Researcher: The target is a HAD-IIIA family hydrolase from Nitrospirales, possibly a single domain of it.

Target sequence: MFATDVDGVLTDAGMYYGESGEELKKFHTRDGMGIKLLQAQGLITAIITMENTKIVARRGKKLGIPEVFQGAKDKVAVLGHLSEKYGIPFAQMAYIGDDVNDVEALKAVGYAAAPADCVEQVRQVVHYVCKKNGGDGAVREFIDRILAVKSSQ

Starting minibinder: SNQLLATLQLESIIETILELAEMIKEGDDSKEAKAERKSLAIRLRNPIERFIKFLREVIKMDPKIVDAIEAAFDKIMEVFEAQVAKDEQ

Modelled complex:
């Protein structure tokens, strides 16, 4: 199982607000292809985010992500729910996150990563710090590592 | 699979070890380079500890083999920590 945060991971850490109430998020095309490649290898994919927007729901639908959790204040509880639903232990999960609200989820999974521009608290607890920033291919970088090892086994 | 996750963890540790060994070989005496070497050495502790725990508790590898692997990492960390101590003199 592969799970990812959205803001600062699938996107850069920027928030785009308009005075008319518009919100914008920029996603990276290579991250999207990476997620589809994981799905082709039979991995369950998930989004877990504290934010709740139609933007994230639309991105999840476009990529065929079966598990999209928005408004998630306790990300470990969401991972626990997914563990029970699919019969996948935390030890067989990979997670990528960038900020303090990801720390406990990153500690709980079997393989944890963060984008290059993550906060220090996250940097100190992950197995792998990506060379690329959030929204700039960090998720694809992480996925490619998983796929490379999977193909060698 | 558990072996996939163990391989990913080990690969990440080895890459950081190789990076730090190369930085030590370069021998940059700048304050910034010394701080970076120290930071990488400190950050190696957590992934190594998580990997050893994974081998014991998830893989359930023979304890004698896990102890030998842990001892090998301890020796590597002694070398790096000695270099960091020299940098601080």
């Amino acid at each position: 199982m592969f799970a990812t945060d959205v803001d600062g991971v699938l996107t850069d850490a920027g928030m785009y607000y308009g005075e008319s109430g518009e919100e914008l998020k920029k996603f990276h095309t290579r991250d999207g292809m990476g997620i589809k490649l994981l799905q082709a290898q039979g991995l369950i994919t998930a989004i877990i985010t504290m934010e709740n927007t139609k933007i994230v729901a639309r991105r999840g639908k476009k990529l065929g992500i079966p598990e999209v959790f928005q408004g998630a204040k306790d990300k470990v509880a969401v991972l626990g729910h997914l563990s029970e639903k699919y019969g996948i232990p935390f030890a067989q999960m990979a997670y990528i996150g960038d900020d303090v609200n990801d720390v406990e989820a990153l500690k709980a999974v079997g393989y944890a990563a963060a984008p290059a521009d993550c906060v220090e608290q996250v940097r100190q607890v992950v197995h792998y710090v990506c060379k690329k920033n959030g929204g700039d291919g960090a998720v694809r970088e992480f996925i490619d590592r998983i796929l490379a090892v999977k193909s060698s086994q | 699979s558990n072996q996939l996750l163990a391989t990913l963890q080990l690969e990440s540790i080895i890459e950081t070890i190789l990076e730090l060994a190369e930085m030590i070989k370069e021998g940059d005496d700048s304050k910034e380079a010394k701080a970076e070497r120290k930071s990488l050495a400190i950050r190696l502790r957590n992934p190594i500890e998580r990997f050893i725990k994974f081998l014991r508790e998830v893989i359930k590898m023979d304890p004698k083999i896990v102890d030998a692997i842990e001892a090998a990492f301890d020796k590597i960390m002694e070398v790096f920590e000695a270099q960091v101590a020299k940098d601080e003199q």

Modeller: All structures and binding outcomes here are computed predictions, with no measurements behind them.

Researcher: The first trial changes the binder's glutamate 11 to glutamine. Glu11 only grazes the target's Arg145 and Val149. What happens?

Modeller: The substitution is predicted to be neutral, so the starting design remains the reference, our running best. Gln11 brushes the same residues, suggesting that the charge contributes little here.

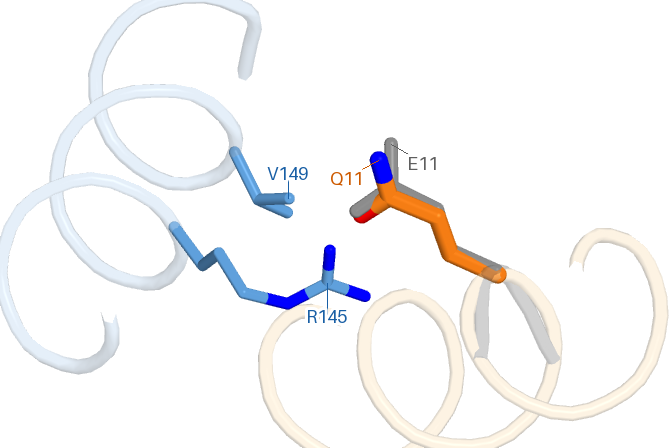
Glutamate 11 to glutamine near Arg145 and Val149, with the old side chain gray, the new one orange and target residues blue. The close-ups each come from a single predicted structure, whose polar contacts are dashed; the text counts only contacts that most of the models share.

Researcher: What about glutamine 9 to aspartate? In the binder's first helix, Gln9 hydrogen-bonds to the backbone of the target's Gly110 and rests against His127.

Modeller: Predicted binding is greatly reduced, and the reference stays. No reliable placement emerges for this variant, so its contacts are unknown. Aspartate is shorter and lacks glutamine's amide donor, which could cost the backbone bond.

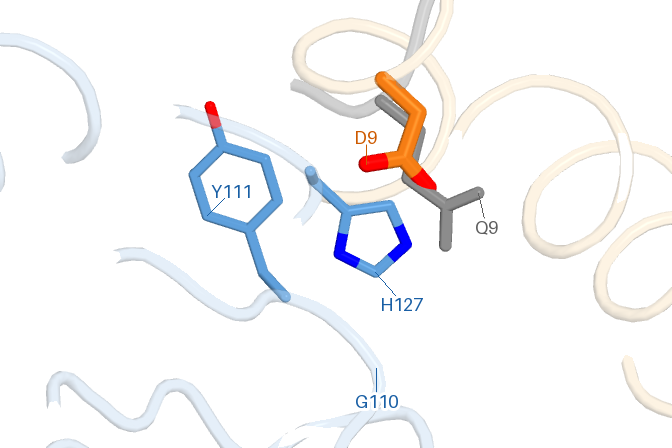
Glutamine 9 to aspartate, with the target's Gly110, Tyr111 and His127.

Researcher: Take leucine 5 to glutamine together with glutamate 15 to histidine. Leu5 lies against the target's Gln92, Gly110 and Tyr111, while Glu15 forms a salt bridge with its Arg145.

Modeller: The pair ranks far lower and is dropped. Gln5 hydrogen-bonds to the target backbone at Ala91, Gln92 and Met93 but leaves Gly110 and Tyr111. His15 only skims Tyr128, Lys131 and Arg145. Losing nonpolar packing, the salt bridge or both could explain it.

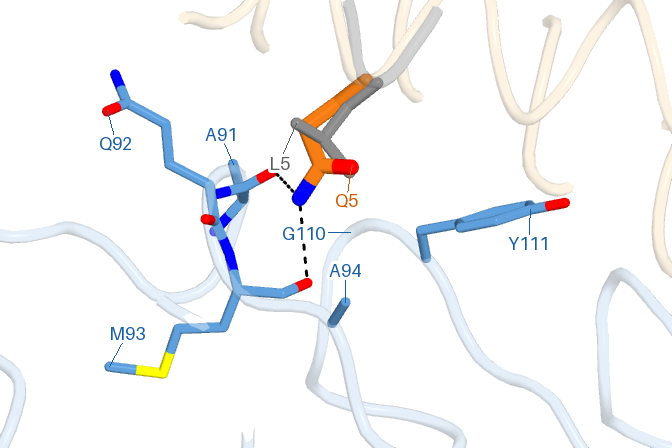
Leucine 5 to glutamine, with target residues including Ala91, Gln92, Met93 and Tyr111.

Researcher: How about glutamine 3 to asparagine with proline 47 to asparagine? Gln3 hardly reaches the target's Gln153, and Pro47, in the second helix, only brushes its Val126.

Modeller: This design is predicted to bind better and becomes the reference. The backbone of Asn3 hydrogen-bonds to Gln153. Asn47 bonds to the target backbone at Val126 and His127, and the binder's Ser39 gains a hydrogen bond to Glu120. An amide can plausibly satisfy that loop's backbone as proline cannot, but neither substitution can be credited alone.

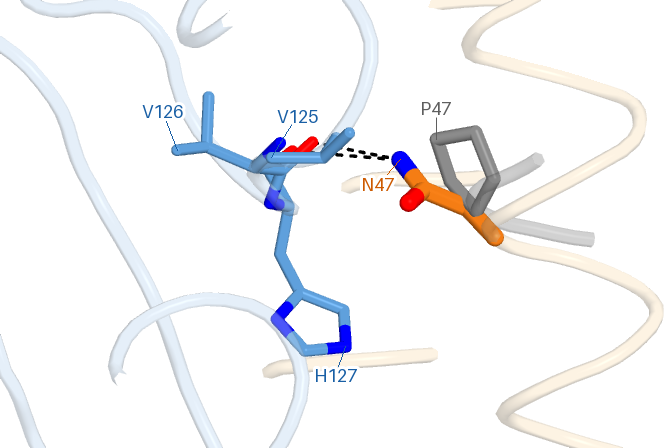
Proline 47 to asparagine, beside the target's Val125, Val126 and His127.

Researcher: Next is leucine 4 to glutamate with leucine 8 to tryptophan. Leu4 meets the target's Val149 and Lys150, and Leu8 sits against Tyr111, Arg145, Ile146 and Val149.

Modeller: Together they are predicted to be strongly deleterious, and neither is kept. Glu4 gains a salt bridge with Lys150, but Trp8 leaves the target helix for His127, Tyr128 and Phe142, while still touching Tyr111. The binder's Gln9 loses its bond to Gly110. The bulky ring may displace the first helix, though Glu4 could share the blame.

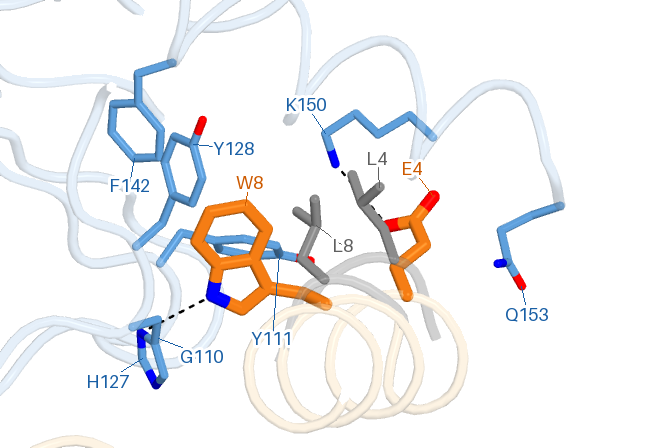
Leucine 8 to tryptophan and leucine 4 to glutamate, with target residues including Tyr111, His127, Phe142 and Lys150.

Researcher: And glutamine 9 to leucine? Gln9 still has its bond to the target's Gly110 backbone and its contact with His127.

Modeller: It ranks far below the reference, which stands. Leu9 touches His127 but has no polar group for the bond. The binder's Leu5 also loses Tyr111, and Phe54 and Val58 lose Ala91, suggesting that Gln9 helps seat both helices.

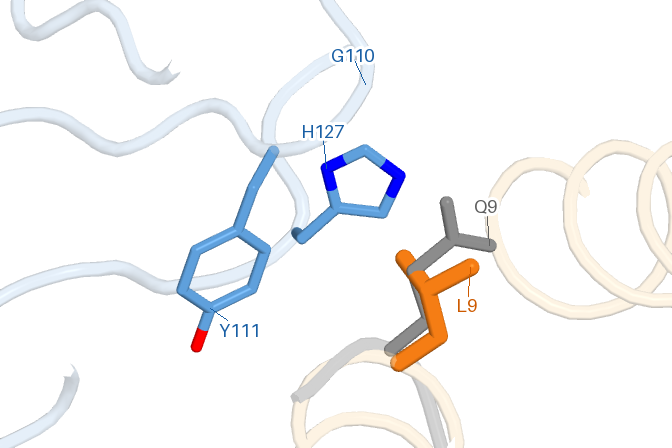
Glutamine 9 to leucine, near the target's Gly110, Tyr111 and His127.

Researcher: What does leucine 5 to phenylalanine do? Leu5 contacts the target's Gln92, Gly110 and Tyr111.

Modeller: It is predicted to be advantageous and joins Asn3 and Asn47 in the new reference. Phe5 keeps those contacts and adds Ala91, Met93 and Ala94. The broad, nonpolar ring probably covers this patch of loop and strand more fully than leucine.

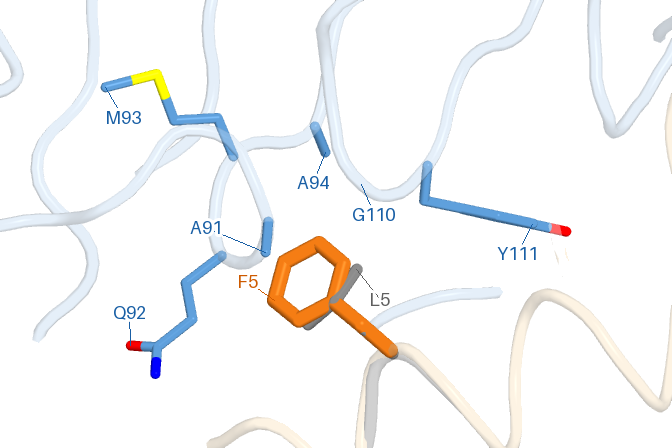
Leucine 5 to phenylalanine, with the target's Ala91 through Ala94, Gly110 and Tyr111.

Researcher: Consider arginine 43 to tryptophan. From the second helix, Arg43 lies along the target's Gln124, Val126 and Val129.

Modeller: Predicted binding is sharply reduced, so Arg43 stays. Trp43 hydrogen-bonds to the Val126 backbone and leans on His127, but the old packing goes. The binder's Ser39 loses Glu120, and Ile42 loses Gln124. A rigid ring may be unable to follow the surface as flexible arginine does.

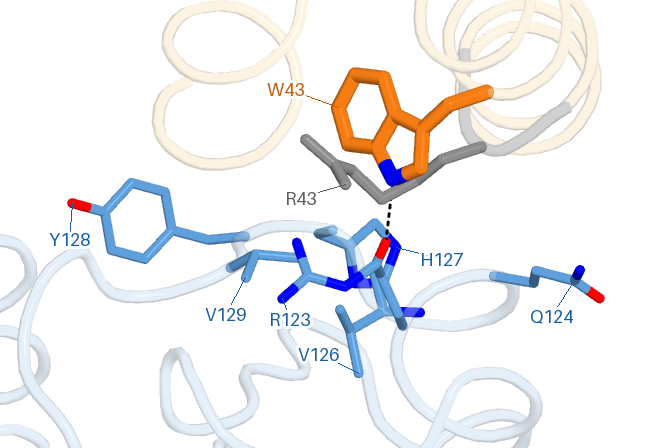
Arginine 43 to tryptophan, with target residues including Gln124, Val126, His127 and Val129.

Researcher: Nearby, Asn46 hydrogen-bonds to the backbone of the target's Gln124. What comes of asparagine 46 to arginine?

Modeller: That is predicted to be tolerated, without displacing the reference. Arg46 makes the same backbone bond, while neighbouring contacts shift, some lost and another gained. Either side chain seems able to supply the hydrogen bond.

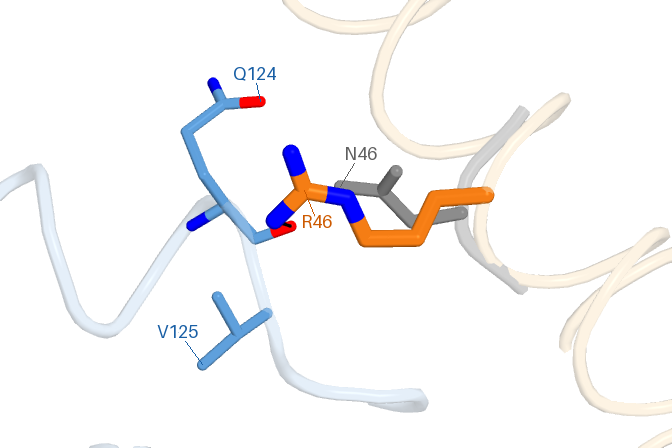
Asparagine 46 to arginine, beside the target's Gln124 and Val125.

Researcher: Now phenylalanine 5 to serine. Phe5 covers the target's Ala91 through Ala94, plus Gly110 and Tyr111.

Modeller: The variant is predicted to bind worse and is set aside. Ser5 bonds to the Ala91 backbone and touches Gly110, leaving the rest uncovered. A hydrogen bond apparently cannot replace the ring's broad contact.

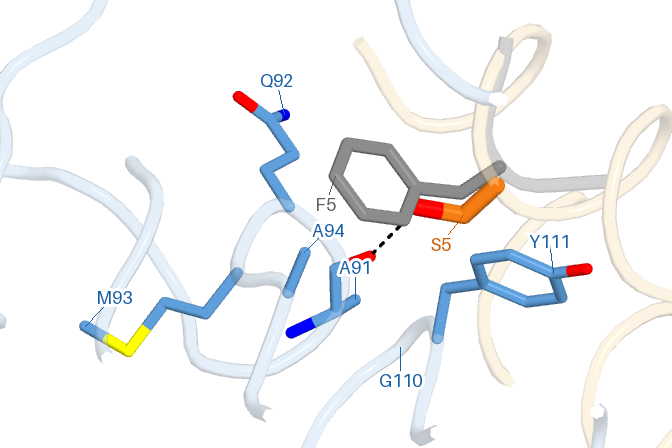
Phenylalanine 5 to serine, with the target's Ala91 through Ala94, Gly110 and Tyr111.

Researcher: Suppose we combine leucine 4 to phenylalanine with phenylalanine 5 to histidine. Leu4 touches the target's Val149 and Lys150, and Phe5 spans the patch around Ala91 and Tyr111.

Modeller: The combination is predicted to be very damaging, leaving the reference as it is. Phe4 adds Ile146 and Gln153, while the binder's Leu8 loses Ile146. His5 gives up Met93, Ala94 and Tyr111. Crowding at position 4 and a smaller, more polar ring at position 5 are both possible causes.

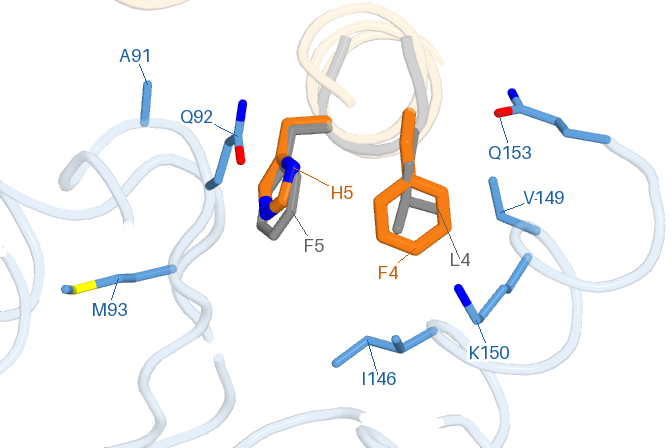
Phenylalanine 5 to histidine and leucine 4 to phenylalanine, with target residues including Ala91, Met93, Ile146 and Val149.

Researcher: On the second helix, Phe54 rests on the target's Ala91. How does phenylalanine 54 to isoleucine fare?

Modeller: It ranks lower, so Phe54 is retained. Ile54 scarcely reaches Ala91, and the binder's Phe5 loses that contact too. The larger ring probably bridges the gap and may support Phe5.

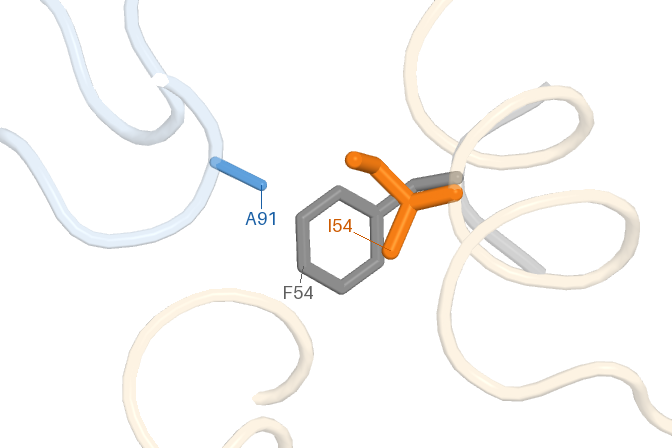
Phenylalanine 54 to isoleucine, near the target's Ala91.

Researcher: Take leucine 8 to histidine with glutamate 19 to asparagine. Leu8 nestles against the target's Tyr111, Arg145, Ile146 and Val149, whereas Glu19 has no lasting target contact.

Modeller: Predicted binding is reduced, and neither carries forward. His8 keeps Tyr111 and Val149 and hydrogen-bonds to the backbone of Arg145 and Ile146, but the binder's Leu4 loses Val149 and Lys150. Asn19 stays clear of the target. A polar ring in a greasy site is the likelier cause, though it is not isolated.

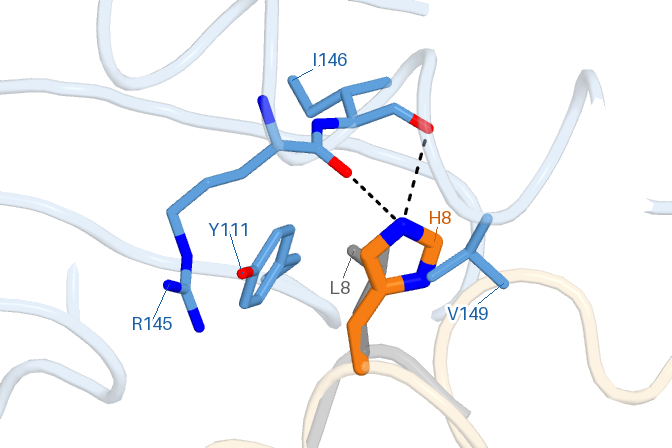
Leucine 8 to histidine, among the target's Tyr111, Arg145, Ile146 and Val149.

Researcher: What about glutamine 9 to leucine now that the reference carries Phe5? Gln9 again bonds to the target's Gly110 backbone and touches His127.

Modeller: It is predicted to bind much worse here too, and Gln9 stays. Leu9 keeps only His127, and the binder's Phe5 slips off Ala94. Both leucine trials, and the aspartate result, fit a need for that backbone bond.

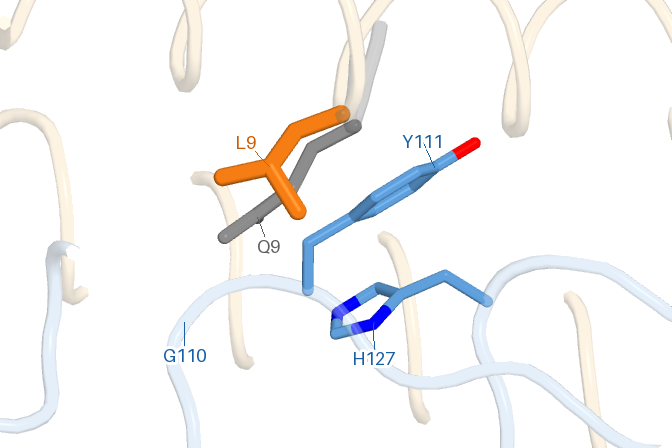
Glutamine 9 to leucine in the Phe5 design, with the target's Gly110, Tyr111 and His127.

Researcher: Ser12 hydrogen-bonds to the target's Tyr111 and touches His127. What follows from serine 12 to tryptophan?

Modeller: The substitution is predicted to be deleterious and is not adopted. Trp12 lies against His127 and bonds to its backbone, but the Tyr111 bond disappears. The binder's Leu8, Ser39 and Ile42 also lose contacts, so the added bulk may shift both helices.

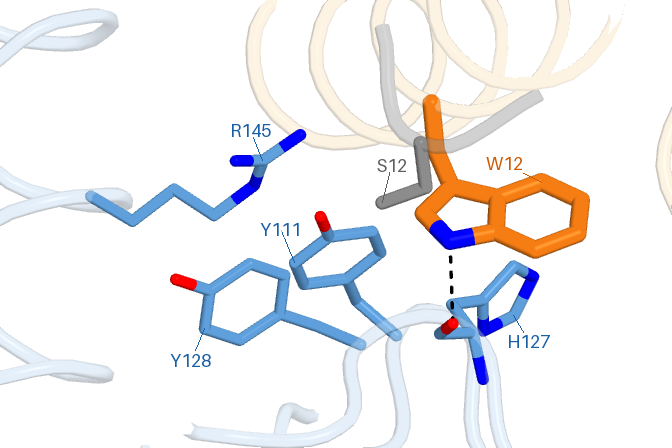
Serine 12 to tryptophan, with the target's Tyr111, His127, Tyr128 and Arg145.

Researcher: Next, leucine 8 to tyrosine with asparagine 47 to histidine. Leu8 sits between the target's Tyr111 and the helix bearing Ile146, and Asn47 bonds to the backbone of Val126 and His127.

Modeller: This pair ranks far lower, so the reference holds. Tyr8 keeps much of the packing and bonds to the Ile146 backbone, but the binder's Asn3 and Thr7 lose their bonds to Gln153. His47 touches His127 without the backbone bonds. Either bulk at position 8 or the lost amide could be responsible.

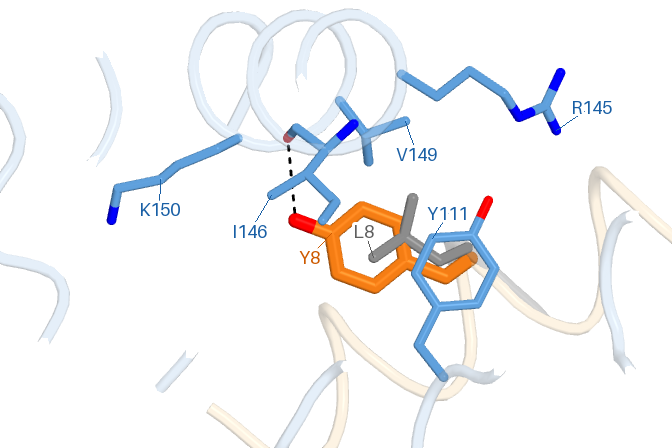
Leucine 8 to tyrosine, with target residues including Tyr111, Ile146 and Val149.

Researcher: And glutamate 11 to alanine? Glu11 makes only glancing contact with the target's Arg145 and Val149.

Modeller: Predicted binding is essentially unchanged, and the reference keeps Glu11. Ala11 just skims Arg145. As with glutamine, the result suggests that this side chain does little at the interface.

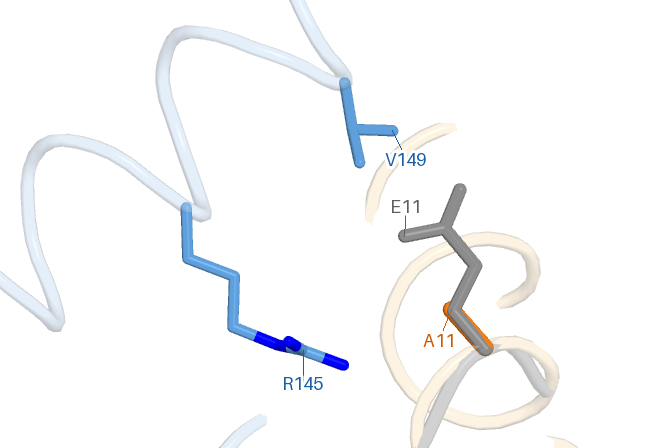
Glutamate 11 to alanine, near the target's Arg145 and Val149.

Researcher: How about leucine 4 to glutamine with arginine 50 to tyrosine? Leu4 touches the target's Val149 and Lys150. Arg50 hydrogen-bonds to the backbone of Leu106, Lys107, Val109 and Val125.

Modeller: The design is predicted to bind worse and is discarded. Gln4 keeps only Val149. Tyr50 rests on Val125 and His127, but of the backbone bonds only the one to Val125 survives. A hydroxyl probably cannot replace arginine's spread of donors, although Gln4 may also contribute.

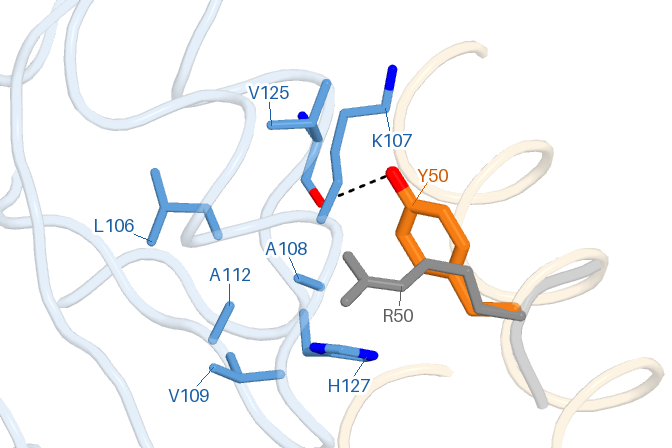
Arginine 50 to tyrosine, with target residues including Leu106, Lys107, Val109 and Val125.

Researcher: Which design is best overall?

Modeller: The one carrying glutamine 3 to asparagine, leucine 5 to phenylalanine and proline 47 to asparagine. It is predicted to bind far better than the start, with a confidently modelled interface.

Final sequence: SNNLFATLQLESIIETILELAEMIKEGDDSKEAKAERKSLAIRLRNNIERFIKFLREVIKMDPKIVDAIEAAFDKIMEVFEAQVAKDEQ

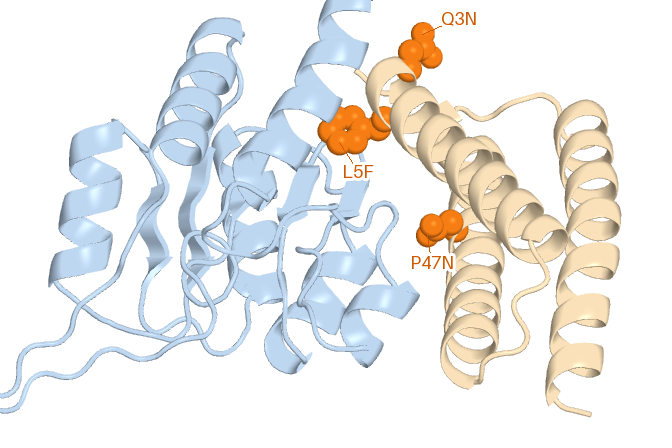
The final complex, with the target pale blue, the binder pale orange and side chains that differ from the start as orange spheres.

Researcher: What does this target want from a binder?

Modeller: On the binder's first helix, the predictions favor a broad nonpolar ring at position 5, covering the target's Ala91 through Ala94, Gly110 and Tyr111. They favor glutamine at 9 for the Gly110 backbone and a small hydrogen-bonding residue at 12 for Tyr111. Leucines at 4 and 8 suit the target helix around Val149, and Glu15 pairs with Arg145, though replacements at these positions appear only in combinations.

On the second helix, they favor flexible Arg43 along the target's Val126 and Val129, and Phe54 against Ala91. Asn47 and Arg50 provide hydrogen bonds to the target backbone, again with evidence only from paired substitutions. Position 46 accepts asparagine or arginine, and position 11 is permissive.

The predictions argue against tryptophan at 12 or 43, smaller side chains at 5 or 54, aspartate or leucine at 9, and probably rings at 8. A new hydrogen bond seldom seems to repay lost packing on this surface.